Tuning an antibody against a bacterial DUF4440 protein

The starting design is an antibody Fv, a heavy chain (HC) and light chain (LC) variable domain pair, that sits across neighbouring helix ends and loops of a bacterial DUF4440 domain-containing protein. Every structure and binding effect described here is a computational prediction rather than something measured in a lab.

The target: MKYLLTIVMLSCLHVAVAQTKDEAAVGRAVESLRKAMIAADKAELSRLTAEKLSYGHSSGKVEDKAAFIQSLVSGQSDFVTIDLTDQTIAVTGGTAIVRHTLSAKSNDGGKPGTVHLHIMLAWSKEGGQWKLAGRQAVKIPQQ

The starting design: VH: QVQLQHSGGGLEQPGGSLRISCAASGFTVREHWMSWVRQAPGKGLQWVSTITKAGGGTHYADSVRGRFTVSRDTSKNMVYLQMNSLRVEDTALYYCVKNYHSLDFWGQGTLVTVSS VL: DIQMTQSPATLSVSPGETVTLSCRASQSISEYLAWYRHKAGQAPMILVSGASTRASGAPARFSGSGYGTEFTLTITSLQSEDFAVYYCLQYNNIRRTFGQGTKVEVK

Computed backbone of the complex, before any changes:
């Protein structure tokens, strides 16, 4: 009787620790993506994204991995700063959903601007690494 | 204090090659867009090329595409314009320009002369 | 490419006068227009960006206005250093284009 309850409690502890580690790993991947987007770092952007990435803009435009990376590298998309707030991370197995508010200074095509969006990120664990599989931005409903 | 120091100008023949250089101080070229703008004798200003931050994005005016290459050496904080297949109409004073919104800080320029 | 047309080509005026220079774009560039003063033997100097924002270090006598396709630069009380060529630049896209210039010369 006591040994069965001990085994169940120990198993629940292992599950809780694994989810905490995955949440921390996804959080680090989000931060790495933020930095890579600001720097337009092609190697890091490629490392952090899945081969079948679907990247949705608030305009409704959707880019694949190659187009997303080239848009940043060419300067057609250019983030000067990115501030992420109100972030939540939900891990279920090998999938993570991240939501946050993005506030940014931009310089798209050499034109300064500001961006304020609600973002959803879908991360997939591939070979022990979290890779961005999907992103959708929407405009914040506003007065 | 931002400074842009030019070098490498001179005389070339049509069909020749020349590399002009711009040494930056007071900022890191890796973190900024850099442009080349030229002025031919008796003419107005013409944008020639731009290199974006991180070095992956290069853009050219149609008149120089395929002949000119903009690049940089971040370890030396330098920007370069390699000019190949030079033509007489490439004769101009070439300015290196730091981009912030528009073309907001200019070097003094270097003269490139192409004549037979 | 976006074509920028400046007028007049040349303006002959006396020191102390107020002048207005014009710049027209072949398509809307919103507010993404800059003005430069270019004196012979010197690098161009930015005067205005964003159509109406005076650049840091530009004298207060310079003011810009406009939106879309039509833009003006006004110089109040012309000084001796203002006898120069003036250029507008569109930066609505990466492929920048300048106007052909307006020469402001002493009468």
């Amino acid at each position: 009787m006591k040994y069965l309850l001990t085994i169940v409690m120990l198993s629940c502890l292992h599950v809780a620790v694994a989810q905490t580690k995955d949440e921390a790993a996804v959080g680090r991947a989000v931060e790495s993506l933020r930095k890579a987007m600001i720097a337009a770092d092609k190697a890091e952007l490629s490392r952090l994204t899945a081969e079948k990435l679907s990247y949705g803009h608030s305009s409704g435009k959707v880019e694949d991995k190659a187009a997303f990376i080239q848009s940043l590298v060419s300067g057609q998309s250019d983030f000067v700063t990115i501030d992420l707030t109100d972030q939540t991370i939900a891990v279920t197995g090998g999938t993570a959903i991240v939501r946050h508010t993005l506030s940014a200074k931009s310089n798209d095509g050499g034109k300064p601007g500001t961006v304020h969006l609600h973002i959803m990120l879908a991360w997939s664990k591939e070979g022990g690494q979290w890779k961005l599989a999907g992103r959708q931005a929407v405009k914040i409903p506003q007065q | 204090q931002v400074q842009l120091q030019h070098s490498g100008g001179g005389l070339e023949q049509p069909g020749g090659s020349l590399r002009i250089s711009c040494a930056a101080s007071g900022f890191t070229v890796r973190e900024h867009w850099m442009s080349w703008v030229r002025q031919a004798p008796g003419k107005g200003l013409q944008w020639v090329s731009t290199i974006t931050k991180a070095g992956g994005g290069t853009h050219y005016a149609d008149s120089v595409r395929g002949r000119f290459t903009v690049s940089r050496d971040t370890s030396k904080n330098m920007v370069y314009l390699q000019m190949n297949s030079l033509r007489v109409e490439d004769t101009a004073l070439y300015y290196c320009v730091k981009n912030y919104h528009s073309l907001d800080f200019w070097g003094q320029g270097t003269l490139v002369t192409v004549s037979s | 490419d976006i074509q920028m047309t400046q007028s007049p080509a040349t303006l002959s005026v006396s020191p102390g006068e107020t002048v207005t220079l014009s710049c027209r774009a072949s398509q809307s560039i919103s507010e993404y227009l800059a003005w430069y003063r270019h004196k012979a033997g010197q690098a161009p100097m930015i005067l205005v960006s964003g159509a109406s924002t005076r650049a840091s270090g530009a004298p207060a006598r310079f003011s810009g206005s406009g939106y879309g396709t039509e833009f003006t630069l006004t110089i109040t009380s012309l000084q001796s250093e203002d006898f120069a060529v003036y250029y507008c630049l569109q930066y609505n896209n990466i492929r920048r284009t300048f106007g052909q210039g307006t020469k402001v010369e002493v009468k």

Residues are numbered sequentially along each chain, and those without an HC or LC label belong to the target.

In CDR-H1, HC W33 lies against G75, D78, G109 and G110 and hydrogen bonds to D78. In CDR-H2, HC K53 forms a salt bridge with D78 and hydrogen bonds to the backbone of I38 and F79, while HC A54 rests on A40. HC T52, HC G57 and HC H59 bond to the backbone of V73 and S74 at the end of a helix. The loop from G109 to P112 is met by HC H101 and by LC Y32, N92, I94 and R96.

Does LC I94S leave the antibody binding better or worse than the starting design? Far worse, by prediction. LC I94, in CDR-L3, packs against G109, and with serine there the antibody finds no reliable pose. Glycine leaves a flat patch of exposed backbone, which a small polar side chain probably covers poorly.

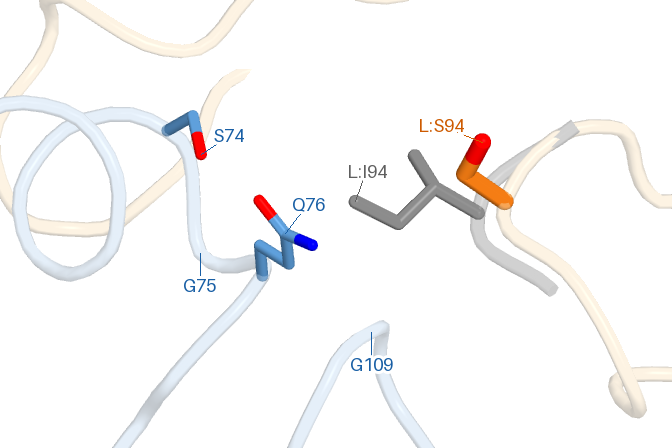
LC I94S near S74, G75, Q76 and G109, with the old side chain gray, the new one orange and the target's residues blue. Dashes in these pictures mark polar contacts in a single prediction; the text goes by what most predictions agree on, which may be fewer bonds.

Can HC G57S be regarded as beneficial? No, it is predicted to be very detrimental. HC G57 makes a backbone-to-backbone hydrogen bond with V73, and the serine candidate has no convincing placement. That close approach may need glycine's flexibility or its lack of a side chain.

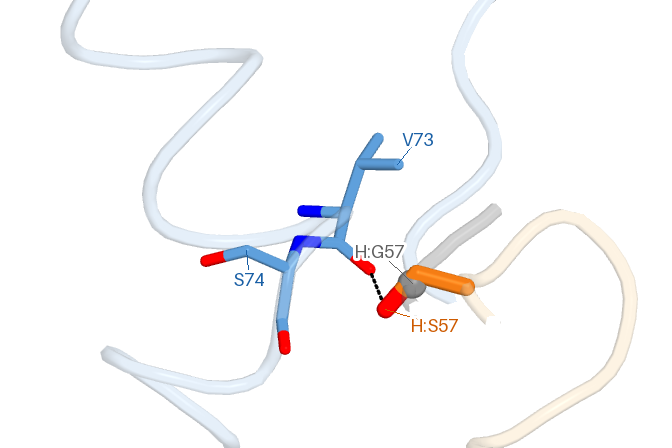
HC G57S beside V73 and S74.

Does LC N93S make the antibody less effective? No, predicted binding is about equal. Asparagine and serine both just graze G109, so this CDR-L3 side chain seems to contribute little. Next door, LC N92 loses its backbone hydrogen bond to K111 at no evident cost. The starting design stays.

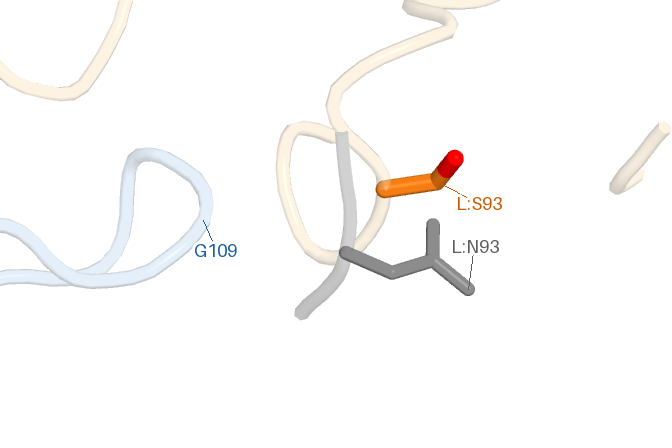
LC N93S next to G109.

Is binding better or worse with HC H101S/LC I94L? Neither, as the prediction comes out about level. Serine at HC 101, in CDR-H3, still packs on P112, and leucine at LC 94 still covers G109, as suits a similar hydrophobic side chain. HC Y100 gains contact with V80, while HC W33 loses its hydrogen bond to D78. The pair is tolerated but not kept.

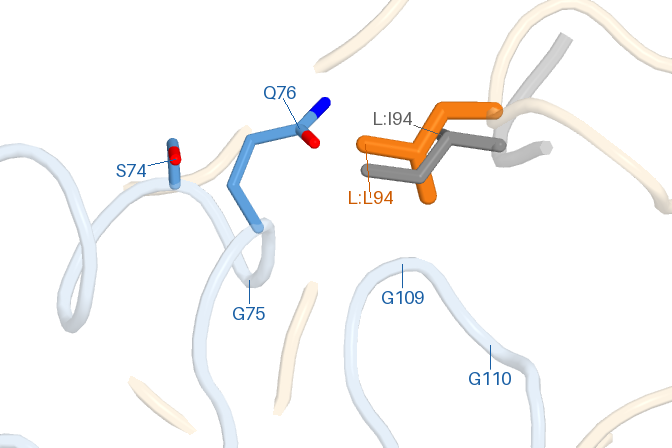
LC I94L with S74, G75, Q76, G109 and G110.

Does LC R96G help the antibody engage the target? Yes, predicted binding improves. LC R96, in CDR-L3, hydrogen bonds to the backbone of G109, whereas glycine makes no lasting contact. The contacts alone don't explain the gain, though confining a long, charged side chain may cost more than its bond repays. This becomes the best design so far, and the next candidate builds on it.

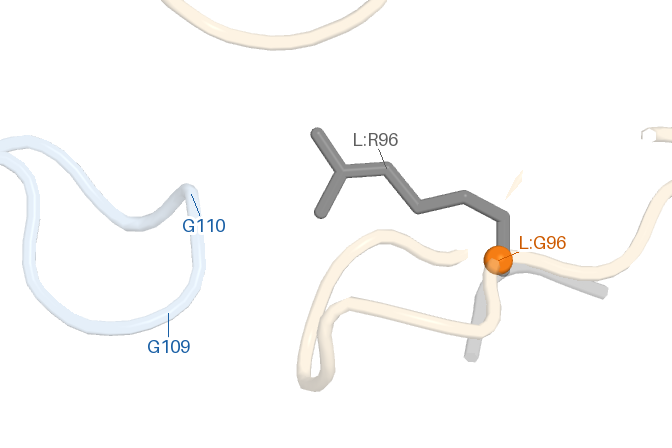
LC R96G near G109 and G110.

Does HC T52S weaken binding? Yes, it is predicted to be much weaker than in the best design so far. HC T52 hydrogen bonds to the backbone of V73. Serine also offers a hydroxyl, yet no dependable pose emerges. Threonine's extra methyl may orient that hydroxyl or help hold CDR-H2 in shape.

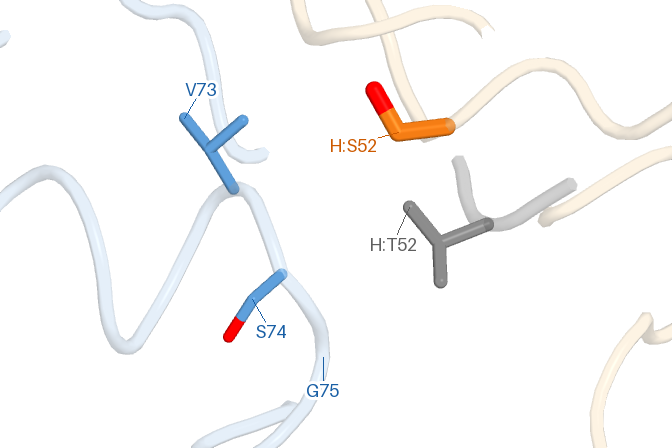
HC T52S alongside V73, S74 and G75.

Which way does HC G55S/G57H move binding? Sharply down, in the prediction. HC G55 only brushes A40 and V73, while HC G57 bonds to the V73 backbone. With both replaced, the antibody has no clear placement. The earlier serine result makes HC 57 the likelier cause, but this candidate cannot separate the two.

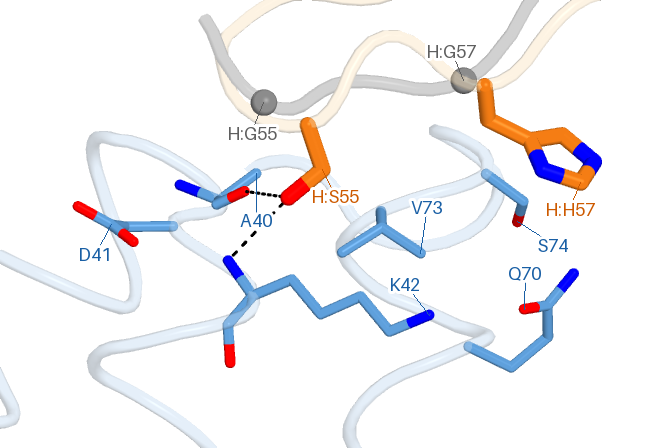
HC G55S/G57H with nearby target residues, including A40, V73 and S74.

Is HC T52L beneficial? No, predicted binding is worse. Leucine packs on S74 but has no hydroxyl to bond with V73, and HC W33 loses its hydrogen bond to D78. LC N92 gains a hydrogen bond to K111 and LC I94 reaches G75, apparently without making up the loss. Taken with serine, this suggests that both threonine's shape and its polarity matter.

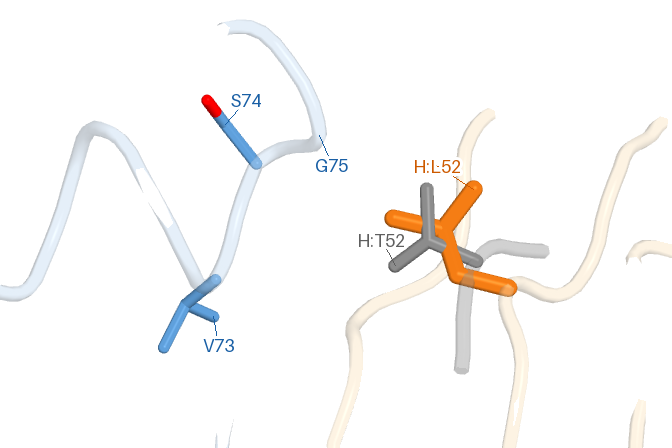
HC T52L facing V73, S74 and G75.

Does HC G55L/G56F make the antibody less effective? No, it is predicted to be more effective. Both CDR-H2 glycines touch the target only lightly. Afterwards, HC L55 has no persistent contact and HC F56 merely skims V73, but HC A54 now packs against V73. The benefit may be indirect, through a loop that is stiffer or sits differently, and neither mutation can claim it alone. Both join LC R96G in the best design so far.

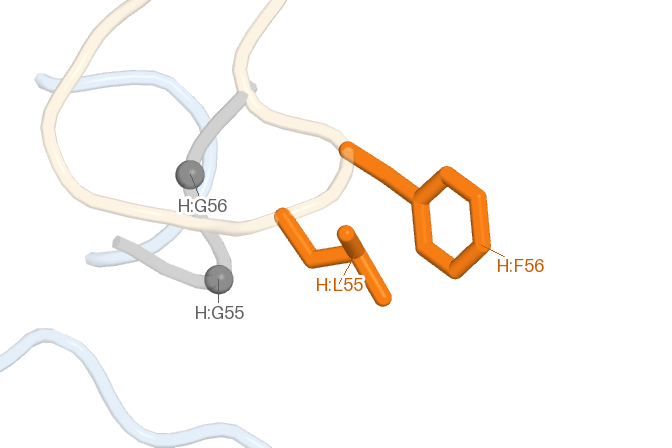
HC G55L/G56F, with the old binder laid onto the new pose and no target residue close enough to draw.

Does HC A54V/LC I94Y leave binding better or worse? Far worse, as modelled. HC A54 packs on V73 and LC I94 on G109, and enlarging both leaves no trustworthy pose. Crowding at either spot is plausible, but which mutation is responsible remains open.

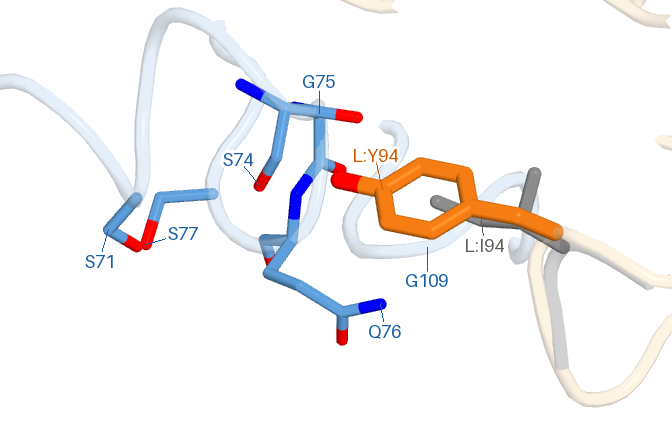
LC I94Y laid onto the earlier design's pose, near target residues including S74, G75, Q76 and G109.

Is HC T52S beneficial in this updated background? No, it is again predicted to be highly detrimental. Threonine still bonds to the V73 backbone here, and serine again leaves the placement uncertain. Even with an altered CDR-H2, a hydroxyl alone does not seem to be enough.

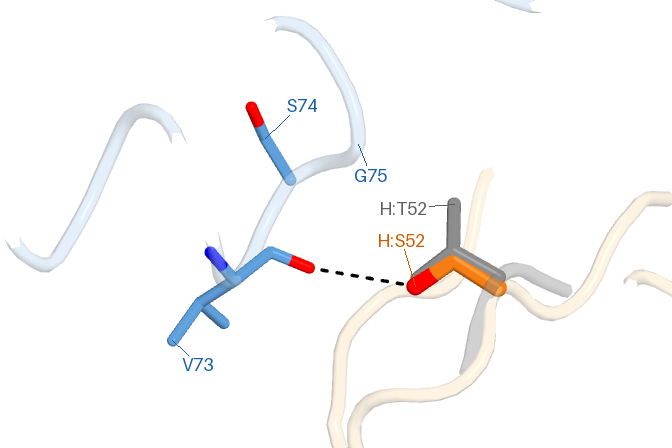
HC T52S in the updated design, with V73, S74 and G75.

Does HC Y100R reduce binding? Yes, the prediction is weaker. In the best design so far, HC Y100 in CDR-H3 packs against N107. With arginine, that packing gives way to a backbone hydrogen bond to the same residue. A flat aromatic ring probably suits this loop surface better than a flexible, charged chain.

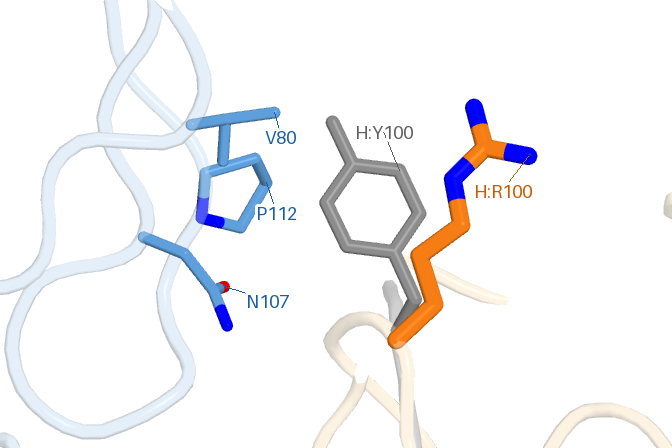
HC Y100R among V80, N107 and P112.

Is HC T52L/LC Y91F a step up or down? A large step down in predicted binding. Leucine gives up the bond to V73 and only grazes V73, S74 and G75. In CDR-L3, LC Y91 lightly touches the stretch from G109 to P112, while phenylalanine packs on G110. HC K53 gains packing on A39, HC Y100 on V80, and LC I94 a backbone bond to G109. However, HC H59 loses its hold on S74, and LC N92 its backbone bond to K111. The antibody seems to shift away from the helix end. HC T52L has already scored poorly alone, but the share due to LC Y91F is unknown.

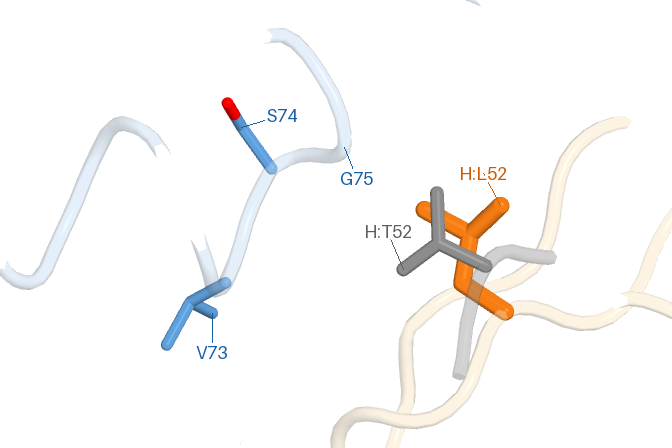
HC T52L shown against V73, S74 and G75.

Can HC T52I/LC Y91L be counted as helpful? No, it is predicted to do a great deal of harm, and no credible pose is found. Isoleucine keeps threonine's branching but lacks the hydroxyl that bonds to V73, and leucine removes the ring beside the G109 to P112 loop. The result fits a preference for threonine at HC 52, although either mutation could contribute.

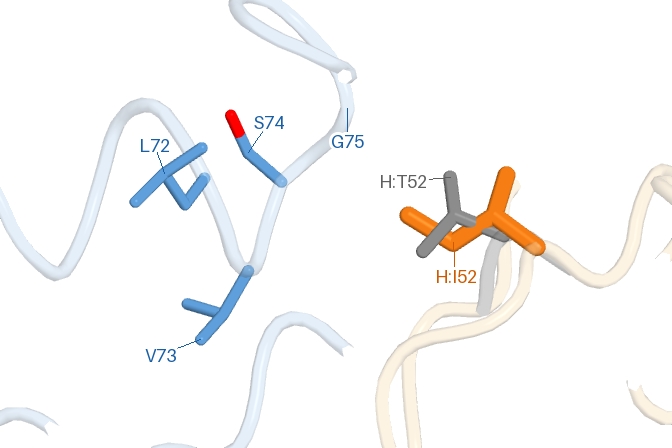
HC T52I near L72, V73, S74 and G75.

Does HC K53R/L55G make the antibody less effective? No, far more effective, according to the prediction. Arginine keeps lysine's salt bridge with D78 and its hydrogen bonds to the backbone of I38 and F79, and adds packing on V80. Its broad, flat guanidinium group is well suited to reaching several oxygens at once. HC 55 returns to glycine and still makes no lasting contact.

The surroundings adjust too. HC F56 settles on A40, HC Y100 packs on P112, and HC G57 regains a backbone bond to V73 that had lapsed along the way. HC R30 and HC T52 lose their bonds to the backbone of A39 and V73 respectively, and HC A54 leaves V73. Arginine may fit the site better and glycine may let the loop relax, but their effects are not separated. Both are carried forward.

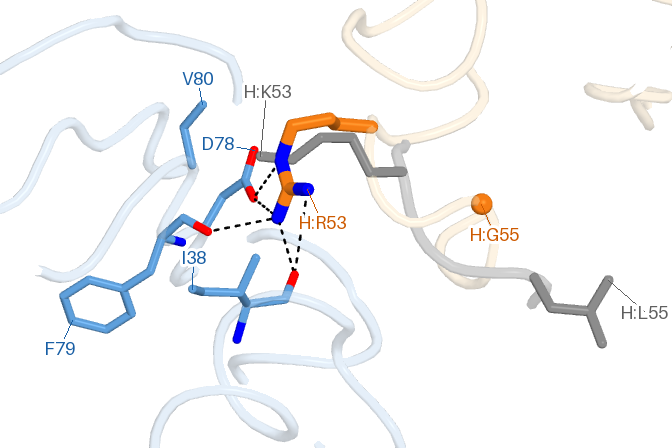
HC K53R/L55G with I38, D78, F79 and V80, the old binder laid onto the new pose.

Does HC W33L/G57H improve binding or worsen it? It greatly worsens predicted binding, leaving no well-defined pose. HC W33 spans G75, D78, G109 and G110 and hydrogen bonds to D78, and leucine has neither its breadth nor its donor. Histidine again replaces the glycine that bonds to V73. Either change could be enough to explain the drop.

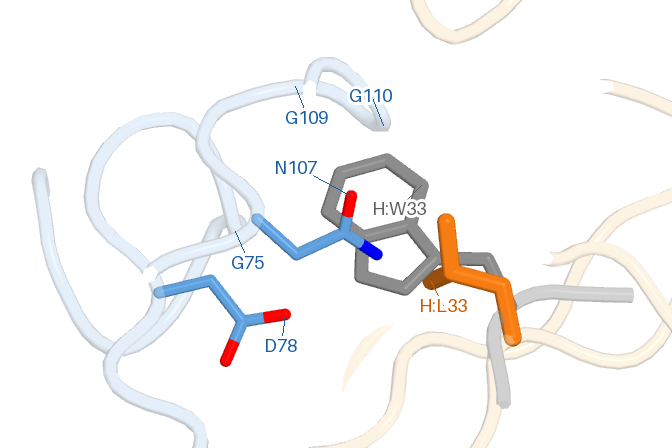
HC W33L amid G75, D78, N107, G109 and G110.

The best design overall carries HC K53R/G56F and LC R96G. It is predicted to bind far better than the starting design, with a confidently modelled interface.

Its sequence: VH: QVQLQHSGGGLEQPGGSLRISCAASGFTVREHWMSWVRQAPGKGLQWVSTITRAGFGTHYADSVRGRFTVSRDTSKNMVYLQMNSLRVEDTALYYCVKNYHSLDFWGQGTLVTVSS VL: DIQMTQSPATLSVSPGETVTLSCRASQSISEYLAWYRHKAGQAPMILVSGASTRASGAPARFSGSGYGTEFTLTITSLQSEDFAVYYCLQYNNIRGTFGQGTKVEVK

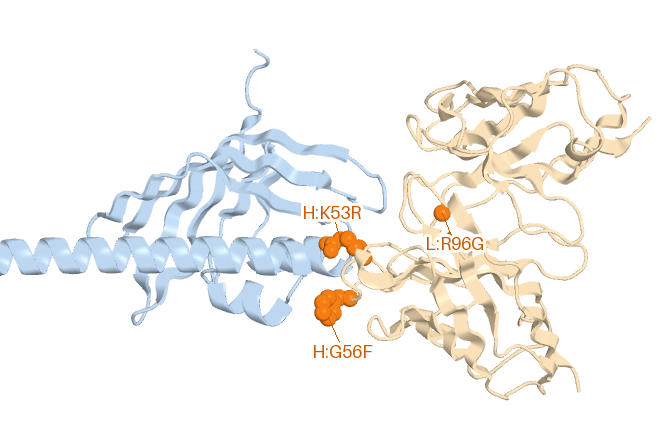
The whole final complex, with the target pale blue, the binder pale orange and the side chains that differ from the start as orange spheres.

So what does this target want? Around D78, the predictions favor a positive side chain at HC 53 that also reaches the backbone of I38 and F79, with arginine in the best design. Beside it, tryptophan at HC 33 bridges the two target loops, though it was never replaced on its own. At the helix end, they favor glycine at HC 57 against V73 and threonine at HC 52, even though the threonine's hydrogen bond is absent from the final model. HC H59 holds S74, and HC F56 covers A40 with glycine beside it at HC 55.

Along the loop from N107 to P112, the predictions favor a medium-sized hydrophobic side chain at LC 94, tyrosine over arginine at HC 100, and glycine over arginine at LC 96. LC Y32 and LC Y91 pack on K111, and LC N92 adds a backbone bond to it. LC 93 and HC 101 appear more forgiving. The changes to avoid are adding a side chain at HC 57, replacing HC T52, shrinking LC 94 to serine, and enlarging HC 54 and LC 94 together.